# Fitting a minibinder to a class IV aminotransferase

The surface our binder covered lay near the N-terminus of a class IV aminotransferase from Actinomycetota. It ran from the first residues of the chain across a short helix rich in alanine, valine and leucine, then over neighbouring strands to a second helix, with arginines along that side.

The target sequence was: MLPRTEIDGHAPSAAEVLPAALVNYGHVTVMQVRDRAVRGLDLHLSRLDAANRELFGSGLDGERVRDHIRHALGDTADATVRVTVFRGAESDDVSVMVTVRPPEEAARTPQKLRSVVYLRPVPHIKHTGTFAQIHYGRAAEREGFDDALLVDHEGVVSEAGIANVLCHDGDTFVWPDAPALPGITMRLLDRAGLGARRRTVRLADLPSFAAVFVTNSRGVSPVGRVDDRTVPQNPEIAERLVGLYESIPWDPL

We began with this helical minibinder of 94 residues: MTPEDKAISEVIYIKQEDPELFQELKAVAKESLAEAGEEANSENAFELTVEFFEDWFEQNKDLSDEEVYEKAMALLDDPDELFRQLRAFAKRRS

The two are predicted to dock like this:
């Protein structure tokens, strides 16, 4: 399928897209669509509403967003959908841009992460100010890694460039207790009974965990390396995590 | 979708997935505008980039959607060829 873009239910002109192309002030959610359904639709819509209130001073109607997603999908059953919300220069209302692209899956191979000292500004919002995450992610790729791992100057782990980090200490799943985006997959796993604790996770301690994973809209992937250090693999823990993730219901759009 | 719809979707894809390539395209577009004696600002550079992709999709209109998608992705993986085509387009229109 060819990628599609709509703004507020119609194919946009170049002028309508220009503010989003040149000004990086807005917020986003990304979801995998299968058989015209998504995991965590309520969480996606709630996060968009909350971010819109904070960035633009008003809520964002969830049914409006659903209508625009359905319209942009047309007859497409499986896709990656990105919703980008931004404001034009002379408008008090936001524009809801929906991009529809081919579906994506989580990588099955153990991921390699390259640490960088960086914390996202306003980390609780998935905003469009993504220069640094993309810059560090591409730098990591040039060095043979899959993504950046974001740490503070004391080595405290917050998140990866495009994912949350999830650890297992041999007994319990652990989310880093640091400022990070509360990703929809993270919230879904918690809601499904992951039973994770929140703890300070340090870069130096990652090889001591029984397993490490990254989570995002594509799903869950194991982590096999951080910088020049191997991270343990645990197939039983990975299988339990994947099983839990796959048990999460799909919500019709 | 019209060629313009496809062009806009392509430029948005580049902005979202490869912002370094997007900045390079903008720089090449600005350079091309300046060489043509036009105002080389970000708005005009964006418009030139959209016009280039519109022409590109028009030239490939007889291909299937799958073939066009594969060809477009291959072009984005070859920045030197992409920039050569953009520069050639800018010269033809000036």
């Amino acid at each position: 399928m060819l990628p599609r873009t709509e703004i507020d239910g119609h194919a946009p002109s170049a002028a309508e897209v220009l503010p989003a192309a040149l000004v990086n002030y807005g917020h986003v959610t990304v979801m995998q669509v299968r058989d015209r359904a998504v995991r965590g639709l309520d969480l996606h819509l709630s996060r968009l509403d909350a971010a819109n209130r904070e960035l633009f001073g008003s809520g964002l109607d969830g049914e409006r967003v659903r209508d625009h997603i359905r319209h942009a999908l047309g007859d497409t059953a499986d896709a990656t959908v990105r919703v980008t919300v931004f404001r034009g220069a002379e408008s008090d209302d936001v524009s809801v841009m929906v991009t529809v692209r081919p579906p994506e899956e989580a990588a099955r191979t153990p991921q390699k992460l390259r640490s960088v000292v960086y914390l996202r500004p306003v980390p609780h919002i998935k905003h469009t100010g993504t220069f640094a995450q993309i810059h560090y992610g591409r730098a990591a790729e040039r060095e043979g890694f899959d993504d950046a791992l974001l740490v503070d100057h004391e080595g405290v782990v917050s998140e990866a460039g495009i994912a949350n980090v999830l650890c297992h200490d041999g007994d319990t799943f652990v989310w880093p207790d640091a400022p990070a985006l509360p990703g929809i997959t993270m919230r879904l796993l918690d809601r499904a009974g992951l039973g994770a604790r929140r703890r300070t996770v340090r870069l130096a301690d990652l090889p001591s965990f029984a397993a490490v994973f990254v989570t995002n809209s594509r799903g869950v992937s194991p982590v096999g390396r951080v910088d020049d250090r191997t991270v343990p693999q645990n197939p039983e823990i990975a299988e339990r995590l994947v099983g839990l993730y796959e048990s999460i219901p799909w919500d019709p759009l | 979708m019209t060629p313009e719809d496809k062009a806009i979707s392509e430029v948005i894809y580049i902005k979202q997935e490869d912002p370094e390539l997007f900045q390079e395209l903008k720089a090449v577009a600005k350079e091309s505008l300046a060489e043509a004696g036009e105002e080389a600002n970000s708005e005009n550079a964006f418009e030139l980039t959209v016009e280039f992709f519109e022409d590109w999709f028009e030239q490939n209109k007889d291909l299937s959607d799958e073939e066009v998608y594969e060809k477009a992705m291959a072009l984005l993986d070859d920045p030197d060829e992409l920039f050569r085509q953009l520069r050639a387009f800018a010269k033809r229109r000036s």

Every structure was predicted, and every effect came from comparing computed interfaces, not from measurement. Each mutant was built on and compared with the best design so far, which I'll call the parent.

## 1. K6F

Lys6, in the binder's first helix, lay against target Leu2. With phenylalanine there, predicted affinity rose, and the edit was kept.

The ring also rested on Leu2, now joined by binder Phe57. Farther off, binder Gln16 gained a hydrogen bond to target Thr84, and binder Glu17 lost its salt bridge to target Arg101. A leucine is probably better sheltered by aromatic rings than by a flexible, charged lysine.

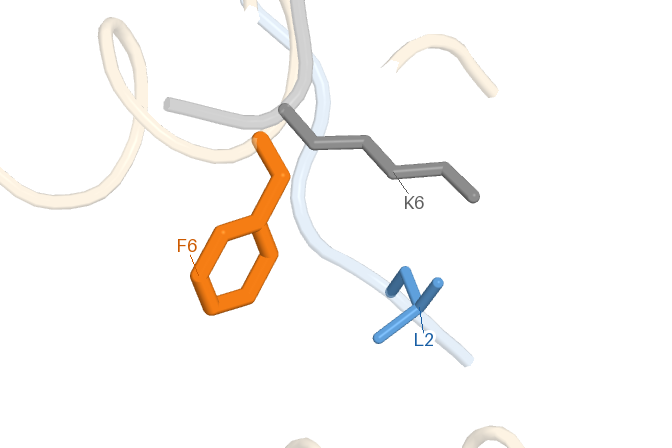
K6F is shown beside target Leu2, with the old side chain gray, the new one orange and the target blue. Only one of the repeated predictions is pictured each time, with dashes for its possible hydrogen bonds; some don't hold up in repeat predictions, and the text doesn't count them.

## 2. E10W

One turn along, binder Glu10 formed a salt bridge with target Arg101. Swapping in tryptophan left predicted affinity about level, so the parent stayed.

The indole settled on target Pro3, and binder Gln16 moved its hydrogen bond from target Thr84 to Arg101. Binder Met1 and Asp65 let go of target Leu2. Gains and losses apparently cancelled.

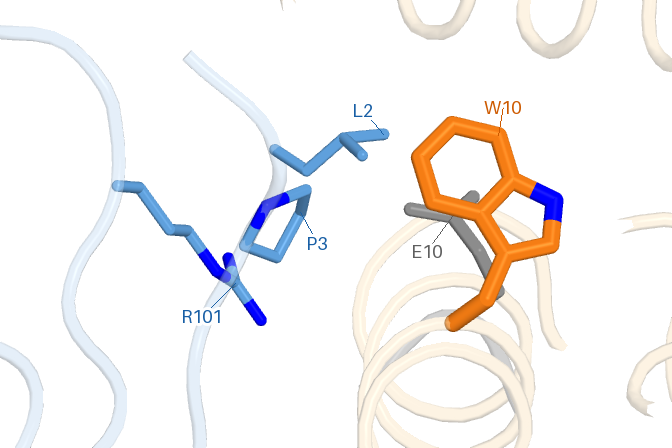
E10W is shown with target Leu2, Pro3 and Arg101.

## 3. E47Y

In the binder's third helix, Glu47 only grazed target Ala14. The tyrosine mutant came out ahead in the prediction and became the parent.

Its ring covered target Ala14 and Ala15. Binder Val50 also closed on Ala14, and binder Glu4 hydrogen-bonded to that residue's backbone. Alanines make a low, nonpolar surface, which likely suited a flat ring better than a carboxylate.

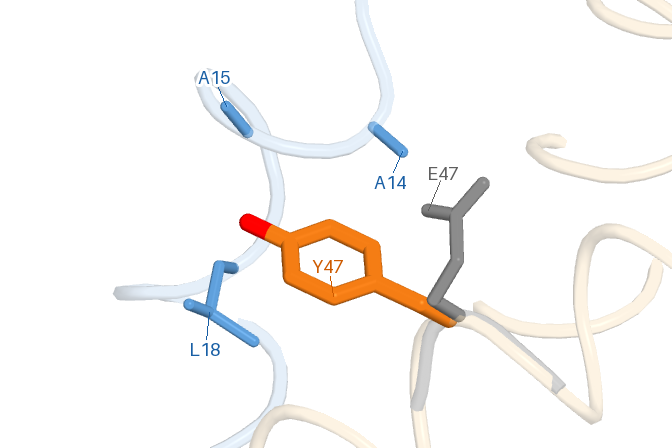
E47Y is shown with target Ala14, Ala15 and Leu18.

## 4. E20D

Glu20, early in the binder's second helix, hydrogen-bonded to target His135. Shortening it to aspartate made little difference to the prediction, and the edit was dropped.

Aspartate held the same bond and leaned on target Phe131, suggesting that either acid had enough reach.

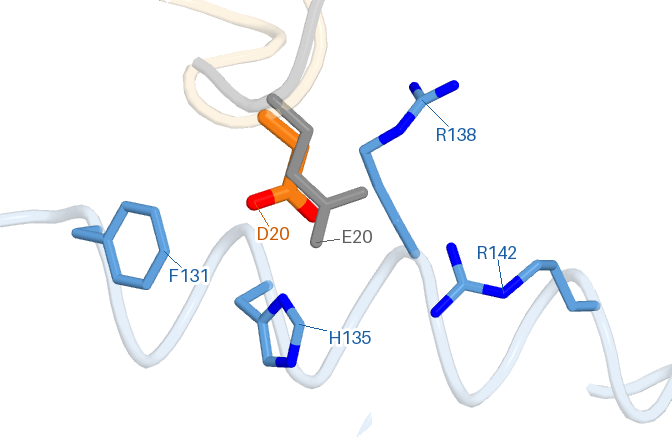
E20D is shown with target Phe131, His135, Arg138 and Arg142.

## 5. Y13L

Back in the first helix, leucine replaced binder Tyr13, which rested against target Arg101. Predicted affinity held steady, and tyrosine stayed.

Leucine hardly reached the arginine, but binder Glu17 regained its salt bridge to it. That may have offset the lost packing, both here and between binder Phe57 and target Leu2.

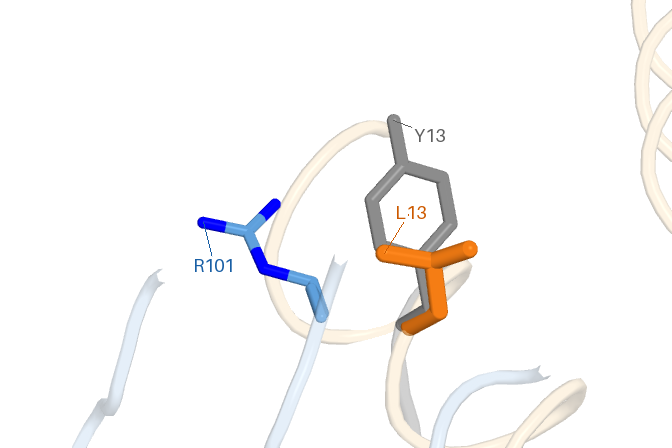
Y13L is shown with target Arg101.

## 6. F46Y

Binder Phe46, in the third helix, sat across target Ala14, Leu18 and Ala21. Tyrosine in its place roughly tied with the parent in the prediction and was not adopted.

The ring kept those partners, and the hydroxyl bonded to the backbone of target Ala14. A hydroxyl gives up water to make such a bond, which may be why there was no net gain.

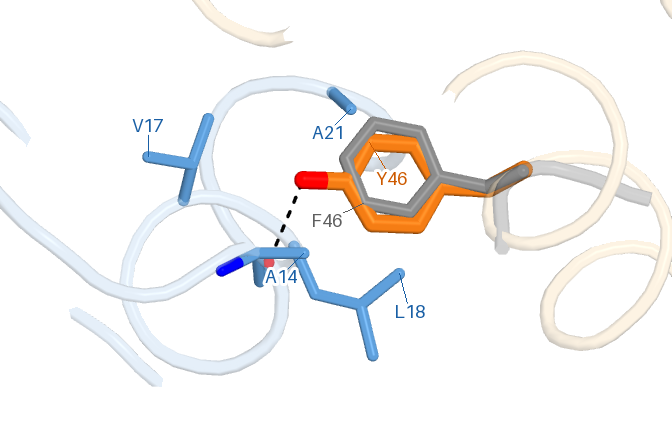
F46Y is shown with target Ala14, Val17, Leu18 and Ala21.

## 7. I8Y

Binder Ile8, in the first helix, nestled among target Thr5, Pro12, Ser13, Ala14 and Val17. When it became tyrosine, predicted affinity fell sharply, and the edit was discarded.

The mutant could not be placed reliably on the target, so I have no new contacts to describe. Most likely, a niche that fitted isoleucine had no room for a long, rigid ring.

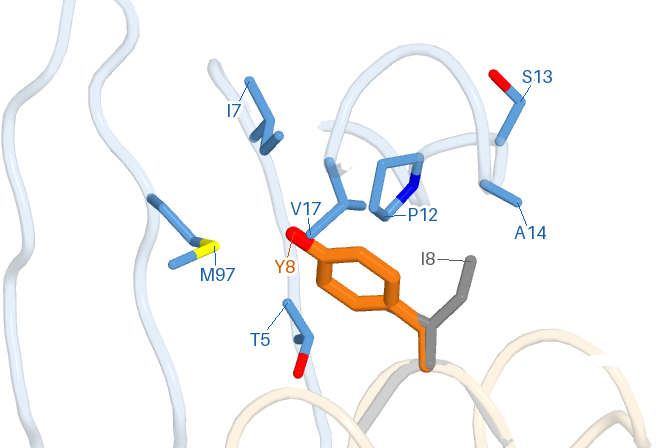
I8Y, laid onto the parent's pose, is shown with target Thr5, Ile7, Pro12, Ser13, Ala14, Val17 and Met97.

## 8. K26L

Lys26, in the binder's second helix, had no lasting contact with the target. Leucine there put the mutant ahead in the prediction, and it was carried forward.

The new side chain merely brushed target Leu22, while binder Glu4 lost its bond to the backbone of target Ala14. These contacts don't explain the gain. Leucine may have steadied the binder's own helices, or removed a charge from beside a nonpolar patch.

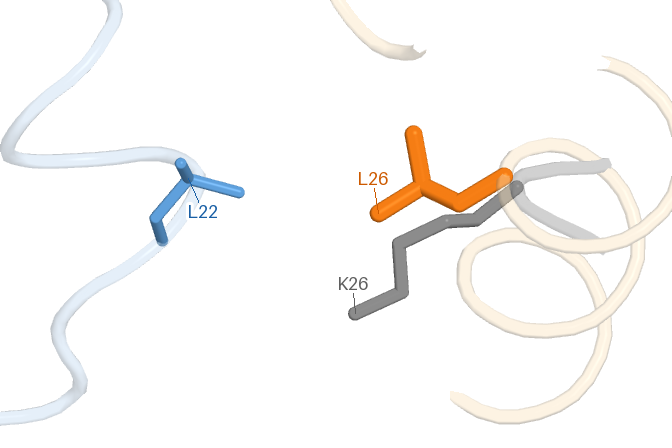
K26L is shown with target Leu22.

## 9. I12F

Binder Ile12, in the first helix, pressed against target Val17 and Met97. Enlarged to phenylalanine, it gave a mutant that came out behind in the prediction, so isoleucine remained.

The ring kept both partners and reached target Ala20 and Ala21 as well. But binder Lys15 lost its hydrogen bonds to the backbone of those alanines, and binder Ile8 slipped off target Ala14. The extra bulk seems to have won its contacts by displacing useful neighbours.

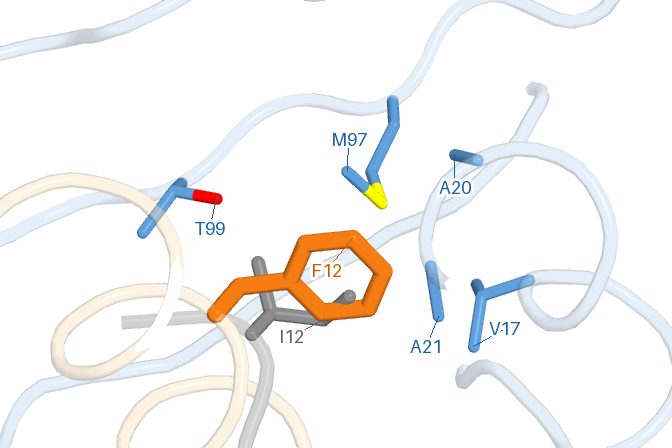
I12F is shown with target Val17, Ala20, Ala21, Met97 and Thr99.

## 10. D65E

From the binder's fourth helix, Asp65 touched target Leu2. Lengthening it to glutamate left predicted affinity essentially unchanged, and the parent stood.

Glutamate touched the same leucine. With the same charge and no new partner, it presumably had little to add.

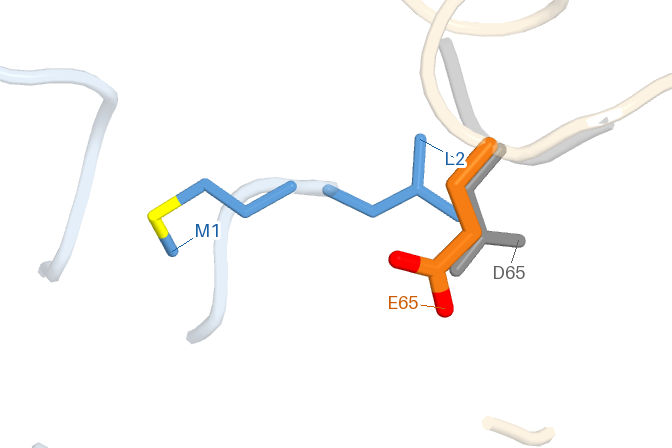
D65E is shown with target Met1 and Leu2.

## 11. Y47F

This edit removed the hydroxyl from binder Tyr47, which lay over target Ala14 and Ala15. Mutant and parent came out about even in the prediction, and tyrosine was retained.

Phenylalanine covered the same alanines, and binder Glu4 recovered its bond to the backbone of target Ala14. The comparison points to the ring as the useful part of this residue.

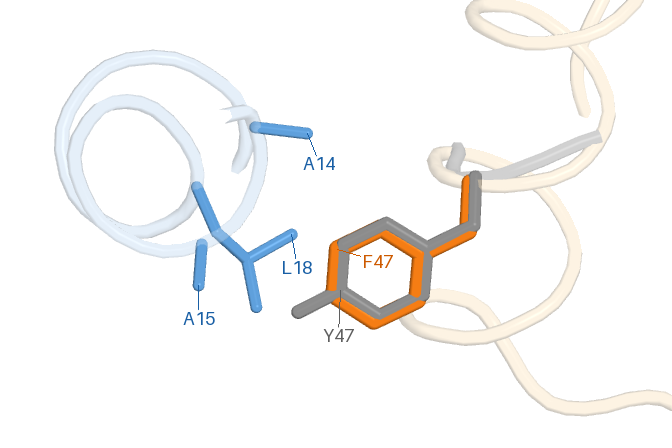
Y47F is shown with target Ala14, Ala15 and Leu18.

## 12. E17A

Binder Glu17 ended the first helix with a salt bridge to target Arg82. Cutting it back to alanine scarcely moved predicted affinity, and the parent kept its glutamate.

The bridge was gone, and alanine only skimmed target Ile134. Binder Ile12 also parted from target Met97, and binder Phe22 from target Ala21. Perhaps the bridge was worth little because water competes well for both charges.

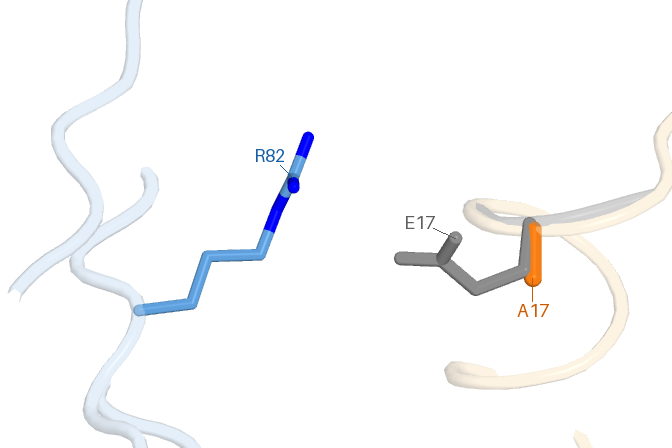
E17A is shown with target Arg82.

## 13. S42D

Ser42, in the binder's third helix, sat against target Leu22. Aspartate there came out neither ahead nor behind in the prediction and was set aside.

It still met Leu22. Elsewhere, binder Glu20 gained a salt bridge to target Arg142, while binder Lys15 lost its bond to the backbone of target Ala20, possibly an even trade.

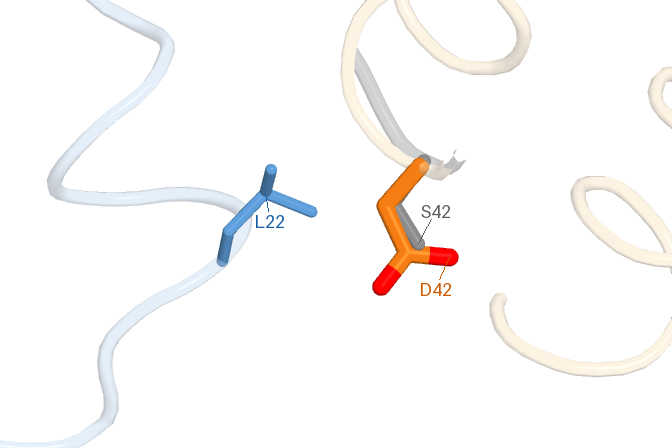
S42D is shown with target Leu22.

## 14. F46Y

Tyrosine replaced binder Phe46 again, now in a parent carrying Leu26, where the ring touched target Ala14, Val17, Leu18 and Ala21. Predicted affinity stayed about where it was, and phenylalanine remained.

The hydroxyl once more found the backbone of target Ala14, but the ring lost target Val17, and binder Ser42 lost target Leu22. In both parents, the ring's packing seemed to matter more than the added bond.

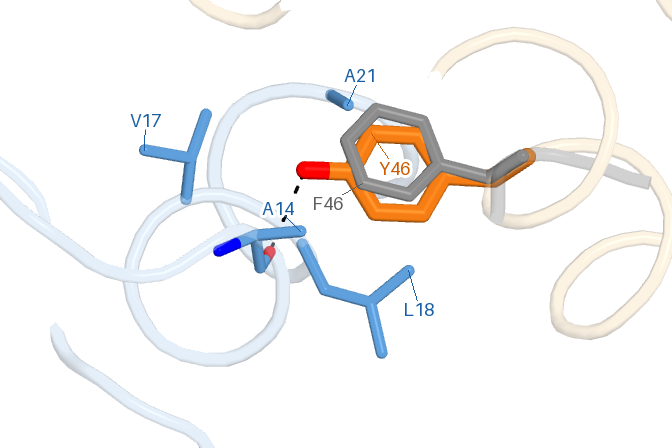
F46Y is shown with target Ala14, Val17, Leu18 and Ala21.

## 15. D5P

Asp5, early in the binder's first helix, made only glancing contact with target Ala11. Proline lowered predicted affinity and was not kept.

It lay just within reach of target Thr5 and Ala11. Binder Ser9 picked up target Arg4, but binder Met1, Ile12 and Phe22 came away from target Leu2, Met97 and Ala21, respectively. Proline restricts the backbone and lacks an amide hydrogen, so it may have distorted a helix that carried much of the interface.

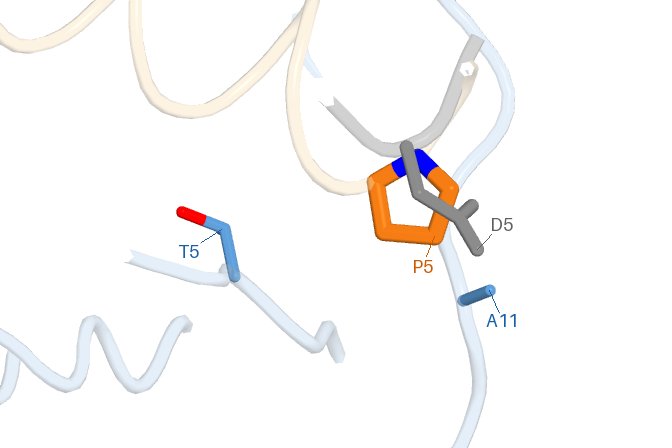
D5P is shown with target Thr5 and Ala11.

## What this target wants

The best design was the mutant from step 8, which combined K6F, E47Y and K26L and came out far ahead of the start in the prediction.

Its sequence was: MTPEDFAISEVIYIKQEDPELFQELLAVAKESLAEAGEEANSENAFYLTVEFFEDWFEQNKDLSDEEVYEKAMALLDDPDELFRQLRAFAKRRS

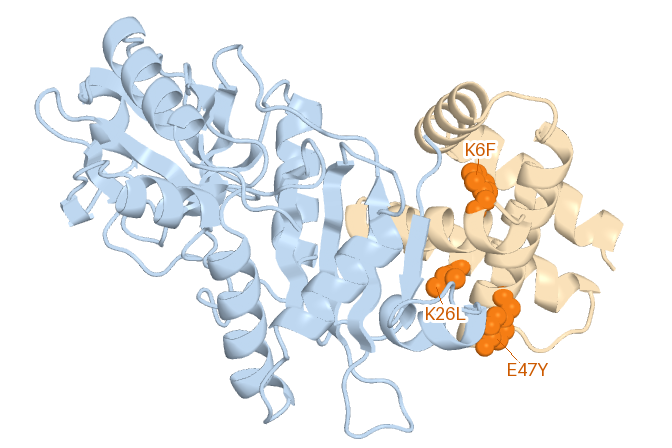
The whole final complex is shown with the target pale blue, the binder pale orange and the side chains that differ from the start as orange spheres.

The predictions favored nonpolar cover for the target's nonpolar surface: phenylalanine at binder position 6 against target Leu2, and either phenylalanine or tyrosine at binder positions 46 and 47 along the target helix from Ala14 to Ala21. They also favored leucine at binder position 26, for less clear reasons.

Around target Val17, they preferred binder Ile8 and Ile12 to the larger rings tried. Beside these, binder Lys15 bonded to target Asn24 and the backbone of Ala20 and Ala21, while binder Ser9 and Gln16 bonded to target Thr5 and Thr84, though none of these polar residues was edited.

Binder positions 10, 13, 17, 20, 42 and 65 each tolerated the replacement tried, even when it cost a salt bridge. What the predictions counselled against lay in the binder's first helix: aromatic bulk at position 12 and especially 8, and proline at position 5.